The starting design was a 92-residue minibinder that lay along its target, large ribosomal subunit protein bL9 from a Dehalococcoidia bacterium. All structures and binding outcomes here were computed, not measured.

Target: MRVIFLEDVPNVGRAGEIKEVANGYGRNFLIPKKLALLANSPATSRIEAQPKLIAQNQTDEALVELAHQLEEKEVILKARVGAKDRLYGSITSADIAAELQSSAGLAVDKRKIELAEPIHQLGSYEVAIRLAKDIMPRIKVTVTAEERD

Starting design: SLKIEITPEYLEVIDFMKEAYDEMIKDMKTILDKRKRLKKWGESTRKAAIRVIEKKIEILKNEAAILFRLMKAFYRYVIKDNLERQLRRENQ

Modelled complex:
């Protein structure tokens, strides 16, 4: 592989020198220790170690933005009720995900909505959404009676 | 092959780019300080937002460090080559 040396490396190369080195030596020693960079083409003086870190950080940034948008929304679900504010059915994670999509245009996997059991009564509930291991926004879900029944 | 001519303007470009990177890092540190003071966001969301900015600063610092090492290394190489050519001409 062709490399450009960033620092003097005794008996190997001098700072600023472009030289052919063994692929293993370049890949496993010179480049990881920041002693040289790849000199493969005039169009690319890119930082090889950065693209993966940048891509991962862009993913985390997108998840942070989604988390912020979720935290700003109050999810309001209307349901038919019987006696004592009991629902005729239940509100599930699928229902919450559908409401987030329809009312806010926010796509959330229903399997990431942390609801211990389906909701069977009117009220306000705080529900966590696991977007990532350490990104878990909490949203307010309010279940109200359908007014026209 | 790449042919770069080293001129006094080359050093001015290095200084300009250094100032640009320093300003970008300063701006991100300002945003970082504001995010650390936010109480409106959920705790996990705020912590993740801080990490994202911290990583952006790290990426810029690494990019700048590698870029300036490369530019200095290239500058030294060209100077050495010019001096060696001058010494050969003088020995004729």

The loop between the binder's first and second helices met target His68 and Glu71. The second helix then ran past target Ile135 and Asp134, followed the target's helical stretch from Glu61 to Gln50, and reached a strand at Ile4. Every mutation below was in the binder, and each variant was built on the running best.

## Variant 1: Ala48→Met

Ala48, early in the second helix, rested against target Ile135. Under Ala48→Met, the predicted interface became far weaker. No reliable binding position emerged, suggesting too little room for a long side chain.

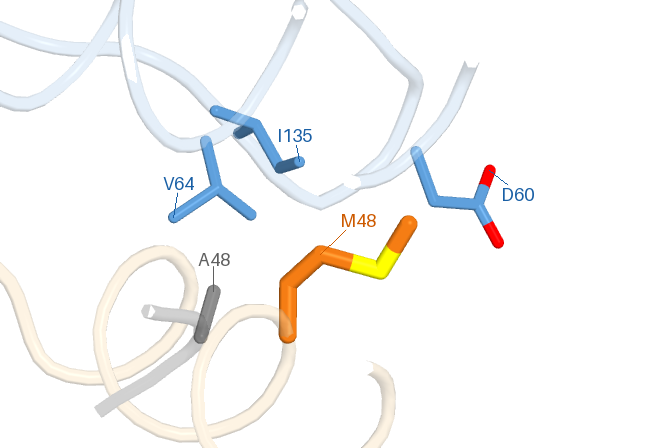
Ala48→Met near target Asp60, Val64 and Ile135, with the old side chain gray, the new one orange and target residues blue. Throughout, dashed lines are the polar contacts of just the one model drawn; only those that persist from model to model count as bonds in the text.

## Variant 2: Arg51→Phe + Ala73→Asn + Arg76→Gln

Arg51 formed a salt bridge with target Asp134, while Ala73 and Arg76 had no lasting contacts. Judged against the running best, this variant had greatly diminished predicted binding. Its placement was uncertain. Losing the charge pair was a plausible cause, though not an isolated one.

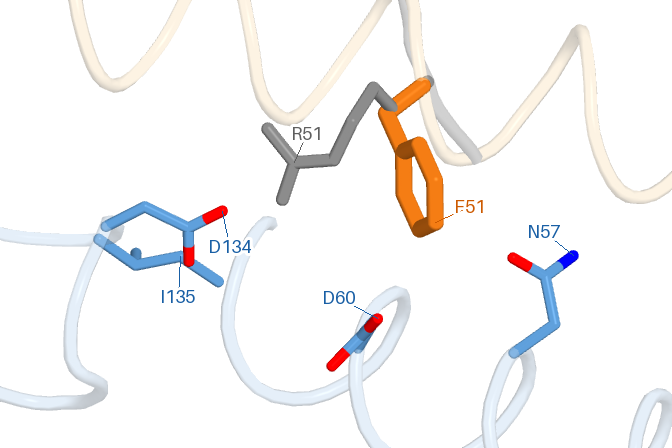
Arg51→Phe, overlaid on the earlier pose, near target Asp60 and Asp134.

## Variant 3: Ile59→Met

Midway along the second helix, Ile59 packed against target Gln50 and Ile54. My read on Ile59→Met was a probable loss in predicted affinity. Methionine touched target Leu53, Ile54 and Asn57 but left Gln50. Branched, less flexible isoleucine may have fitted better.

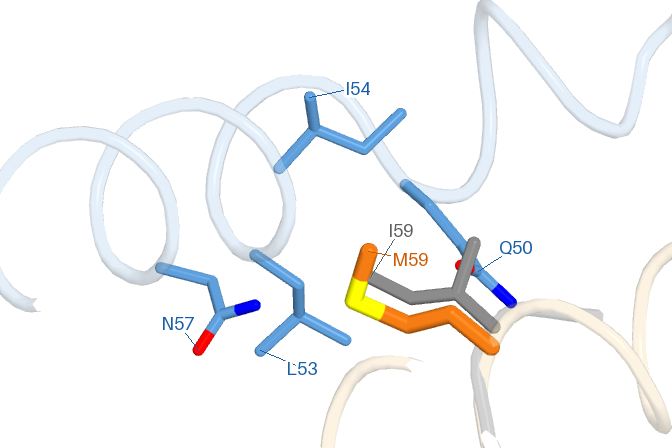
Ile59→Met among target Gln50, Leu53, Ile54 and Asn57.

## Variant 4: Lys55→Gln + Leu70→Ala + Tyr77→Phe

Lys55 lay against target Asn57 and Leu70 against target Ile4, while Tyr77 had no consistent partner. This combination was predicted to bind better, and it became the running best.

The binder shifted, engaging its first helix. Gln55 grazed target Asn57 and Asp60, Ala70 still met Ile4, and Phe77 settled on target Arg14, Gly16 and Glu17. Shedding the hydroxyl may have let the ring lie there, but the credit could not be divided.

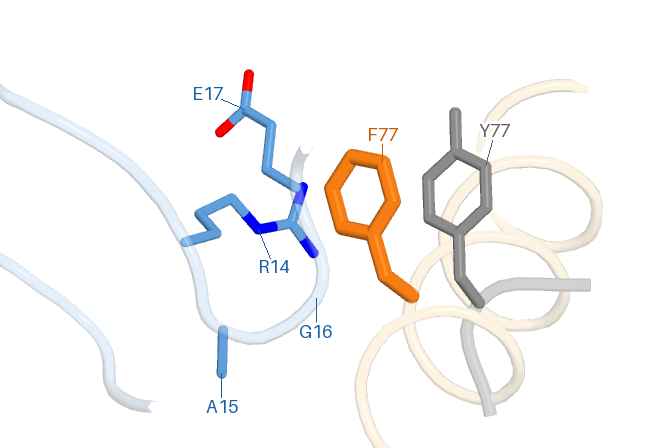
Tyr77→Phe beside target Arg14, Ala15, Gly16 and Glu17.

## Variant 5: Gly42→Leu + Leu67→Ile + Lys80→Leu

In the loop, Gly42's backbone hydrogen-bonded to target Glu71. Leu67 touched target Ile47, and Lys80 sat near the like-charged target Arg14. The takeaway was that predicted binding deteriorated sharply. No dependable complex formed. The loop may have needed glycine's flexibility, outweighing any relief of charge repulsion.

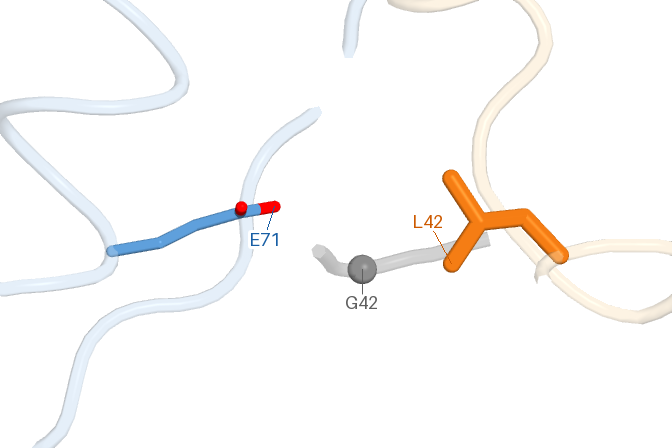
Gly42→Leu, overlaid on the earlier pose, near target Glu71.

## Variant 6: Thr45→Ser + Phe77→Lys

Thr45 packed against target Ala67 and Glu71, hydrogen-bonding to the latter, and Phe77 covered target Arg14, Gly16 and Glu17. Under these mutations, the modelled interface weakened greatly. The binder found no convincing position. Serine lacks threonine's methyl, and lysine put a positive charge near target Arg14, so either could have hurt.

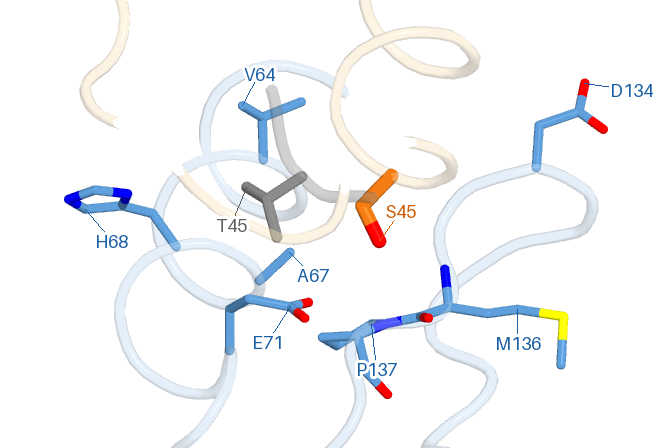
Thr45→Ser near target Ala67, His68 and Glu71.

## Variant 7: Val52→Leu + Leu60→Tyr + Ala73→Gly

Val52 sat against target Asp60 and Glu61, its backbone hydrogen-bonded to Asn57. Leu60 touched target Arg46, and Ala73 brushed target Phe5, Ala15 and Gly16. Against the running best, computed binding was much diminished. The placement was unreliable. The larger side chains may have crowded the interface, or glycine may have loosened the helix.

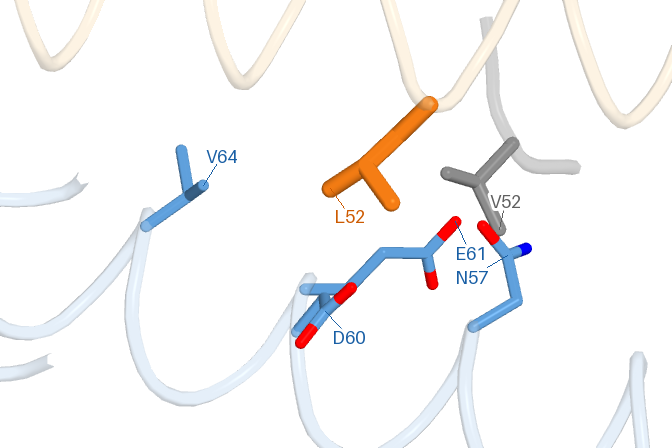
Val52→Leu among target Asn57, Asp60, Glu61 and Val64.

## Variant 8: Glu63→Asp + Phe77→Leu

Glu63 paired with target Arg46 and touched Ile47, while Phe77 lay across target Arg14, Gly16 and Glu17. I read the prediction as a probable loss in affinity. Asp63 still touched Arg46 and hydrogen-bonded to target Gln50, but lost the salt bridge. Leu77 kept only Gly16. Both replacements probably lacked reach.

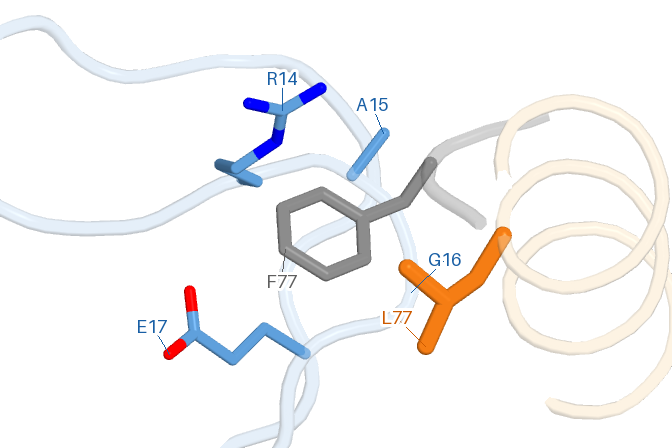
Phe77→Leu beside target Arg14, Gly16 and Glu17.

## Variant 9: Ala48→Trp + Arg69→His

Ala48 touched target Ile135, and Arg69 lay on target Leu6 while pairing with Glu7. This variant was predicted to be a far poorer binder than the running best. It had no trustworthy pose. Crowding at position 48 would fit the methionine result, though histidine may also have forfeited the salt bridge.

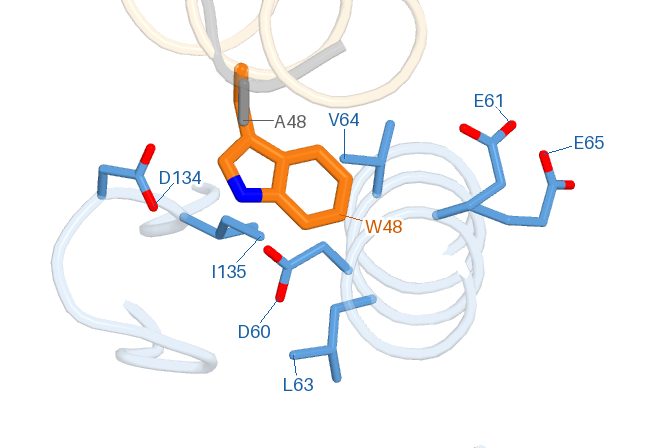
Ala48→Trp, overlaid on the earlier pose, near target Asp60, Val64 and Ile135.

## Variant 10: Arg51→Trp + Leu67→Phe

Arg51 now bridged target Asp60 and Asp134, and Leu67 contacted target Ile47. The upshot was a steep deterioration in predicted binding. The complex was poorly defined. Tryptophan could not balance the acidic side chains, and phenylalanine's bulk may have added strain.

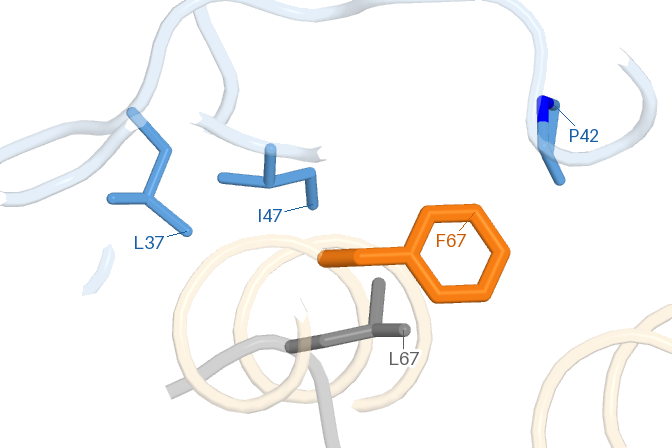
Leu67→Phe, overlaid on the earlier pose, near target Leu37, Pro42 and Ile47.

## Variant 11: Arg51→Gln + Phe74→Leu

Arg51 paired with target Asp60 and Asp134, while Phe74 covered target Ile4, Gly16 and Ile18. Under this pair, the computed interface became far weaker. No pose was credible. Small or bulky, each neutral replacement for Arg51 had accompanied a large drop, hinting that charge mattered, though other mutations always came along.

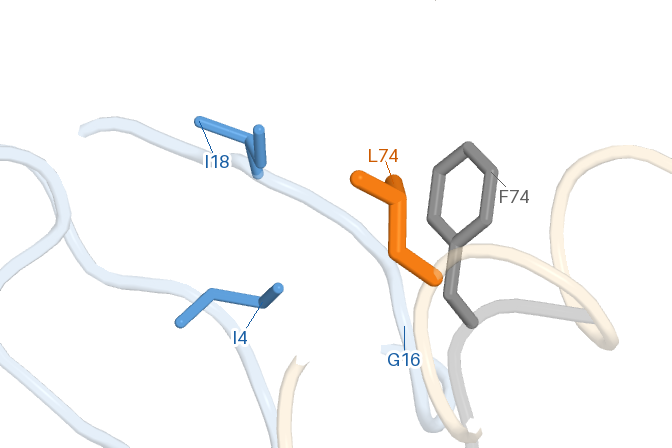
Phe74→Leu near target Ile4, Gly16 and Ile18.

## Variant 12: Trp41→Met

In the loop, Trp41 packed against target Val64 and His68 and hydrogen-bonded to the histidine. Judged against the running best, Trp41→Met improved predicted binding and was carried forward.

Met41 kept only the His68 packing. The first helix traded its contacts, with Glu12 now pairing with target Arg2, Val13 meeting target Ile18 and Phe16 meeting target Ala39. A slimmer, flexible side chain perhaps let the binder settle differently.

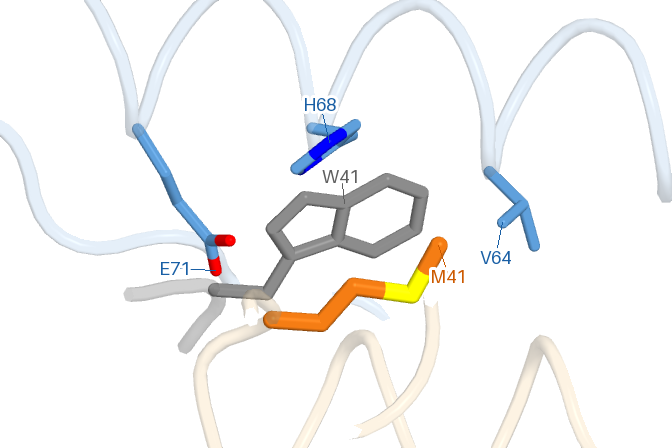
Trp41→Met near target Val64, His68 and Glu71.

## Variant 13: Ala70→Leu + Tyr75→Phe

Ala70 only skimmed target Leu6 and Leu37, and Tyr75 had no regular target contact. My read on the prediction was a probable gain in affinity, making this the running best.

The restored Leu70 packed against target Ile4 and Leu6, and binder Glu9, Glu12 and Val13 gained packing nearby. Phe75 stayed off the interface. Leucine plausibly filled a hydrophobic gap, although an indirect effect of Phe75 remained possible.

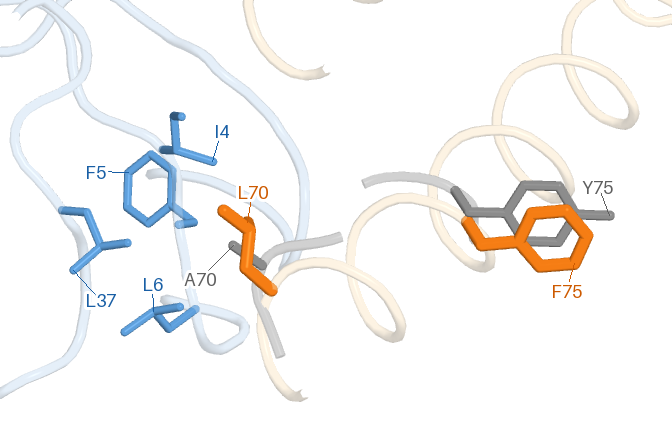
Ala70→Leu + Tyr75→Phe, with target Ile4, Phe5, Leu6 and Leu37.

## Variant 14: Asp27→Asn

Asp27, in the first helix, formed a salt bridge with target Arg46. With Asp27→Asn, the binder was predicted to be on par with the running best, which stayed unchanged. Asparagine hardly reached Arg46. Binder Glu23 and Glu63 also paired with that arginine, perhaps making Asp27 dispensable.

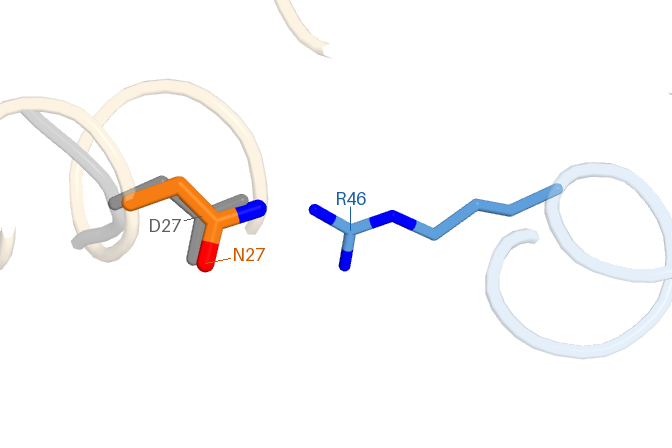
Asp27→Asn beside target Arg46.

## Variant 15: Lys34→Arg

Lys34, further along that helix, paired with target Glu61 and Glu65. The takeaway for Lys34→Arg was that predicted binding held steady, and it was not kept. Arginine preserved those salt bridges, suggesting that either positive side chain served.

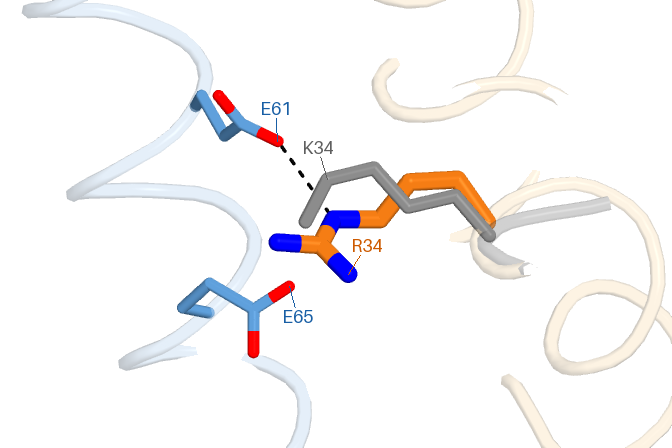
Lys34→Arg near target Glu61 and Glu65.

## Variant 16: Met41→Tyr + Ser44→Ala

Met41 rested on target His68, and Ser44 hydrogen-bonded to the backbone of target Met136. Under these mutations, the predicted interface was much weaker.

Tyr41 touched target His68, Glu71 and Glu72, hydrogen-bonding to the last, but Ala44 lost serine's bond. The binder shifted, and its Glu9 and Glu12 let go of target Ile18, with Glu12 also leaving Arg2. Either the ring or the missing hydroxyl might have displaced it.

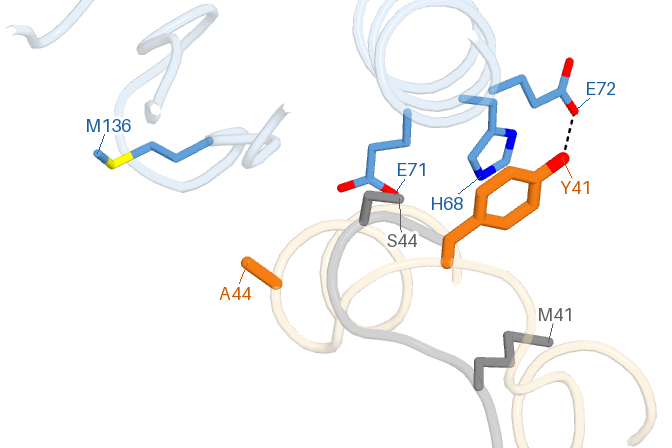
Met41→Tyr + Ser44→Ala near target His68, Glu71, Glu72 and Met136, with the old binder overlaid on the new pose.

## Variant 17: Glu19→Gln + Arg37→Leu

In the first helix, Glu19 leaned on target Pro42 and Arg37 paired with target Glu65. Relative to the running best, computed binding was essentially unchanged, and neither mutation was retained. Gln19 kept the proline contact, while Leu37 had no steady partner. Binder Lys34 may have sufficed for Glu65.

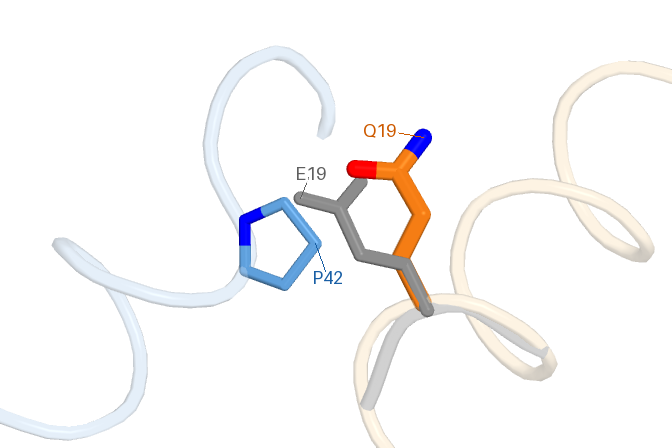
Glu19→Gln beside target Pro42.

## Variant 18: Lys40→Arg

Lys40, just before the loop, grazed target His68. I read Lys40→Arg as probably making no real difference to predicted affinity, and the running best stood. Arginine's contact was equally faint, as might be expected at the interface's edge.

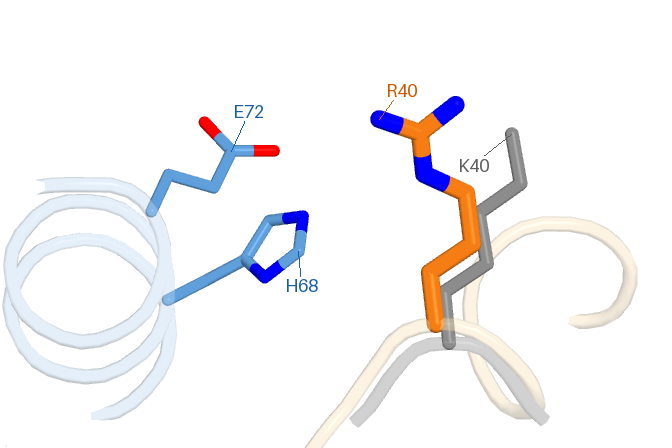
Lys40→Arg near target His68 and Glu72.

## The final design

The best design overall was variant 13: SLKIEITPEYLEVIDFMKEAYDEMIKDMKTILDKRKRLKKMGESTRKAAIRVIEQKIEILKNEAAILFRLMKAFFRFVIKDNLERQLRRENQ

It carried Trp41→Met + Lys55→Gln + Tyr75→Phe + Tyr77→Phe, with Leu70 back in place. It was predicted to bind far better than the starting design, through a confidently modelled interface involving both helices.

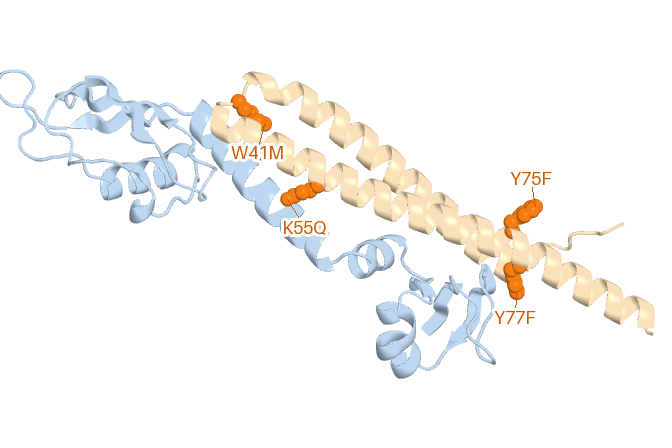
The final complex, with the target pale blue, the binder pale orange and side chains differing from the start as orange spheres.

## What this target wants

The predictions favored hydrophobic cover for the target's strands, with binder Val13, Phe16 and Leu70 around Ile4, and an aromatic ring at position 77 over target Arg14, Gly16 and Glu17. Along the target's helix, they favored compact Val52, branched Ile59 and polar Gln55, which ended up hydrogen-bonded to target Asn57 and Asp60.

Around the loop, the preferred binder had flexible Met41 on target His68, Gly42 and Thr45 bonding to target Glu71, Ser44 bonding to target Met136, and small Ala48 against target Ile135. Its charges complemented the target's, with Arg51 facing Asp134, Arg69 facing Glu7, Glu63 facing Arg46 and Lys34 facing Glu61 and Glu65. The salt bridges from Asp27 and Arg37 each appeared expendable.

The clearest changes to avoid, each tested alone, were methionine at binder positions 48 and 59. With less certainty, because mutations came together, the predictions also disfavored neutralizing Arg51, replacing Phe77 with a nonaromatic residue, and disturbing the hydrogen bonds around the loop's end.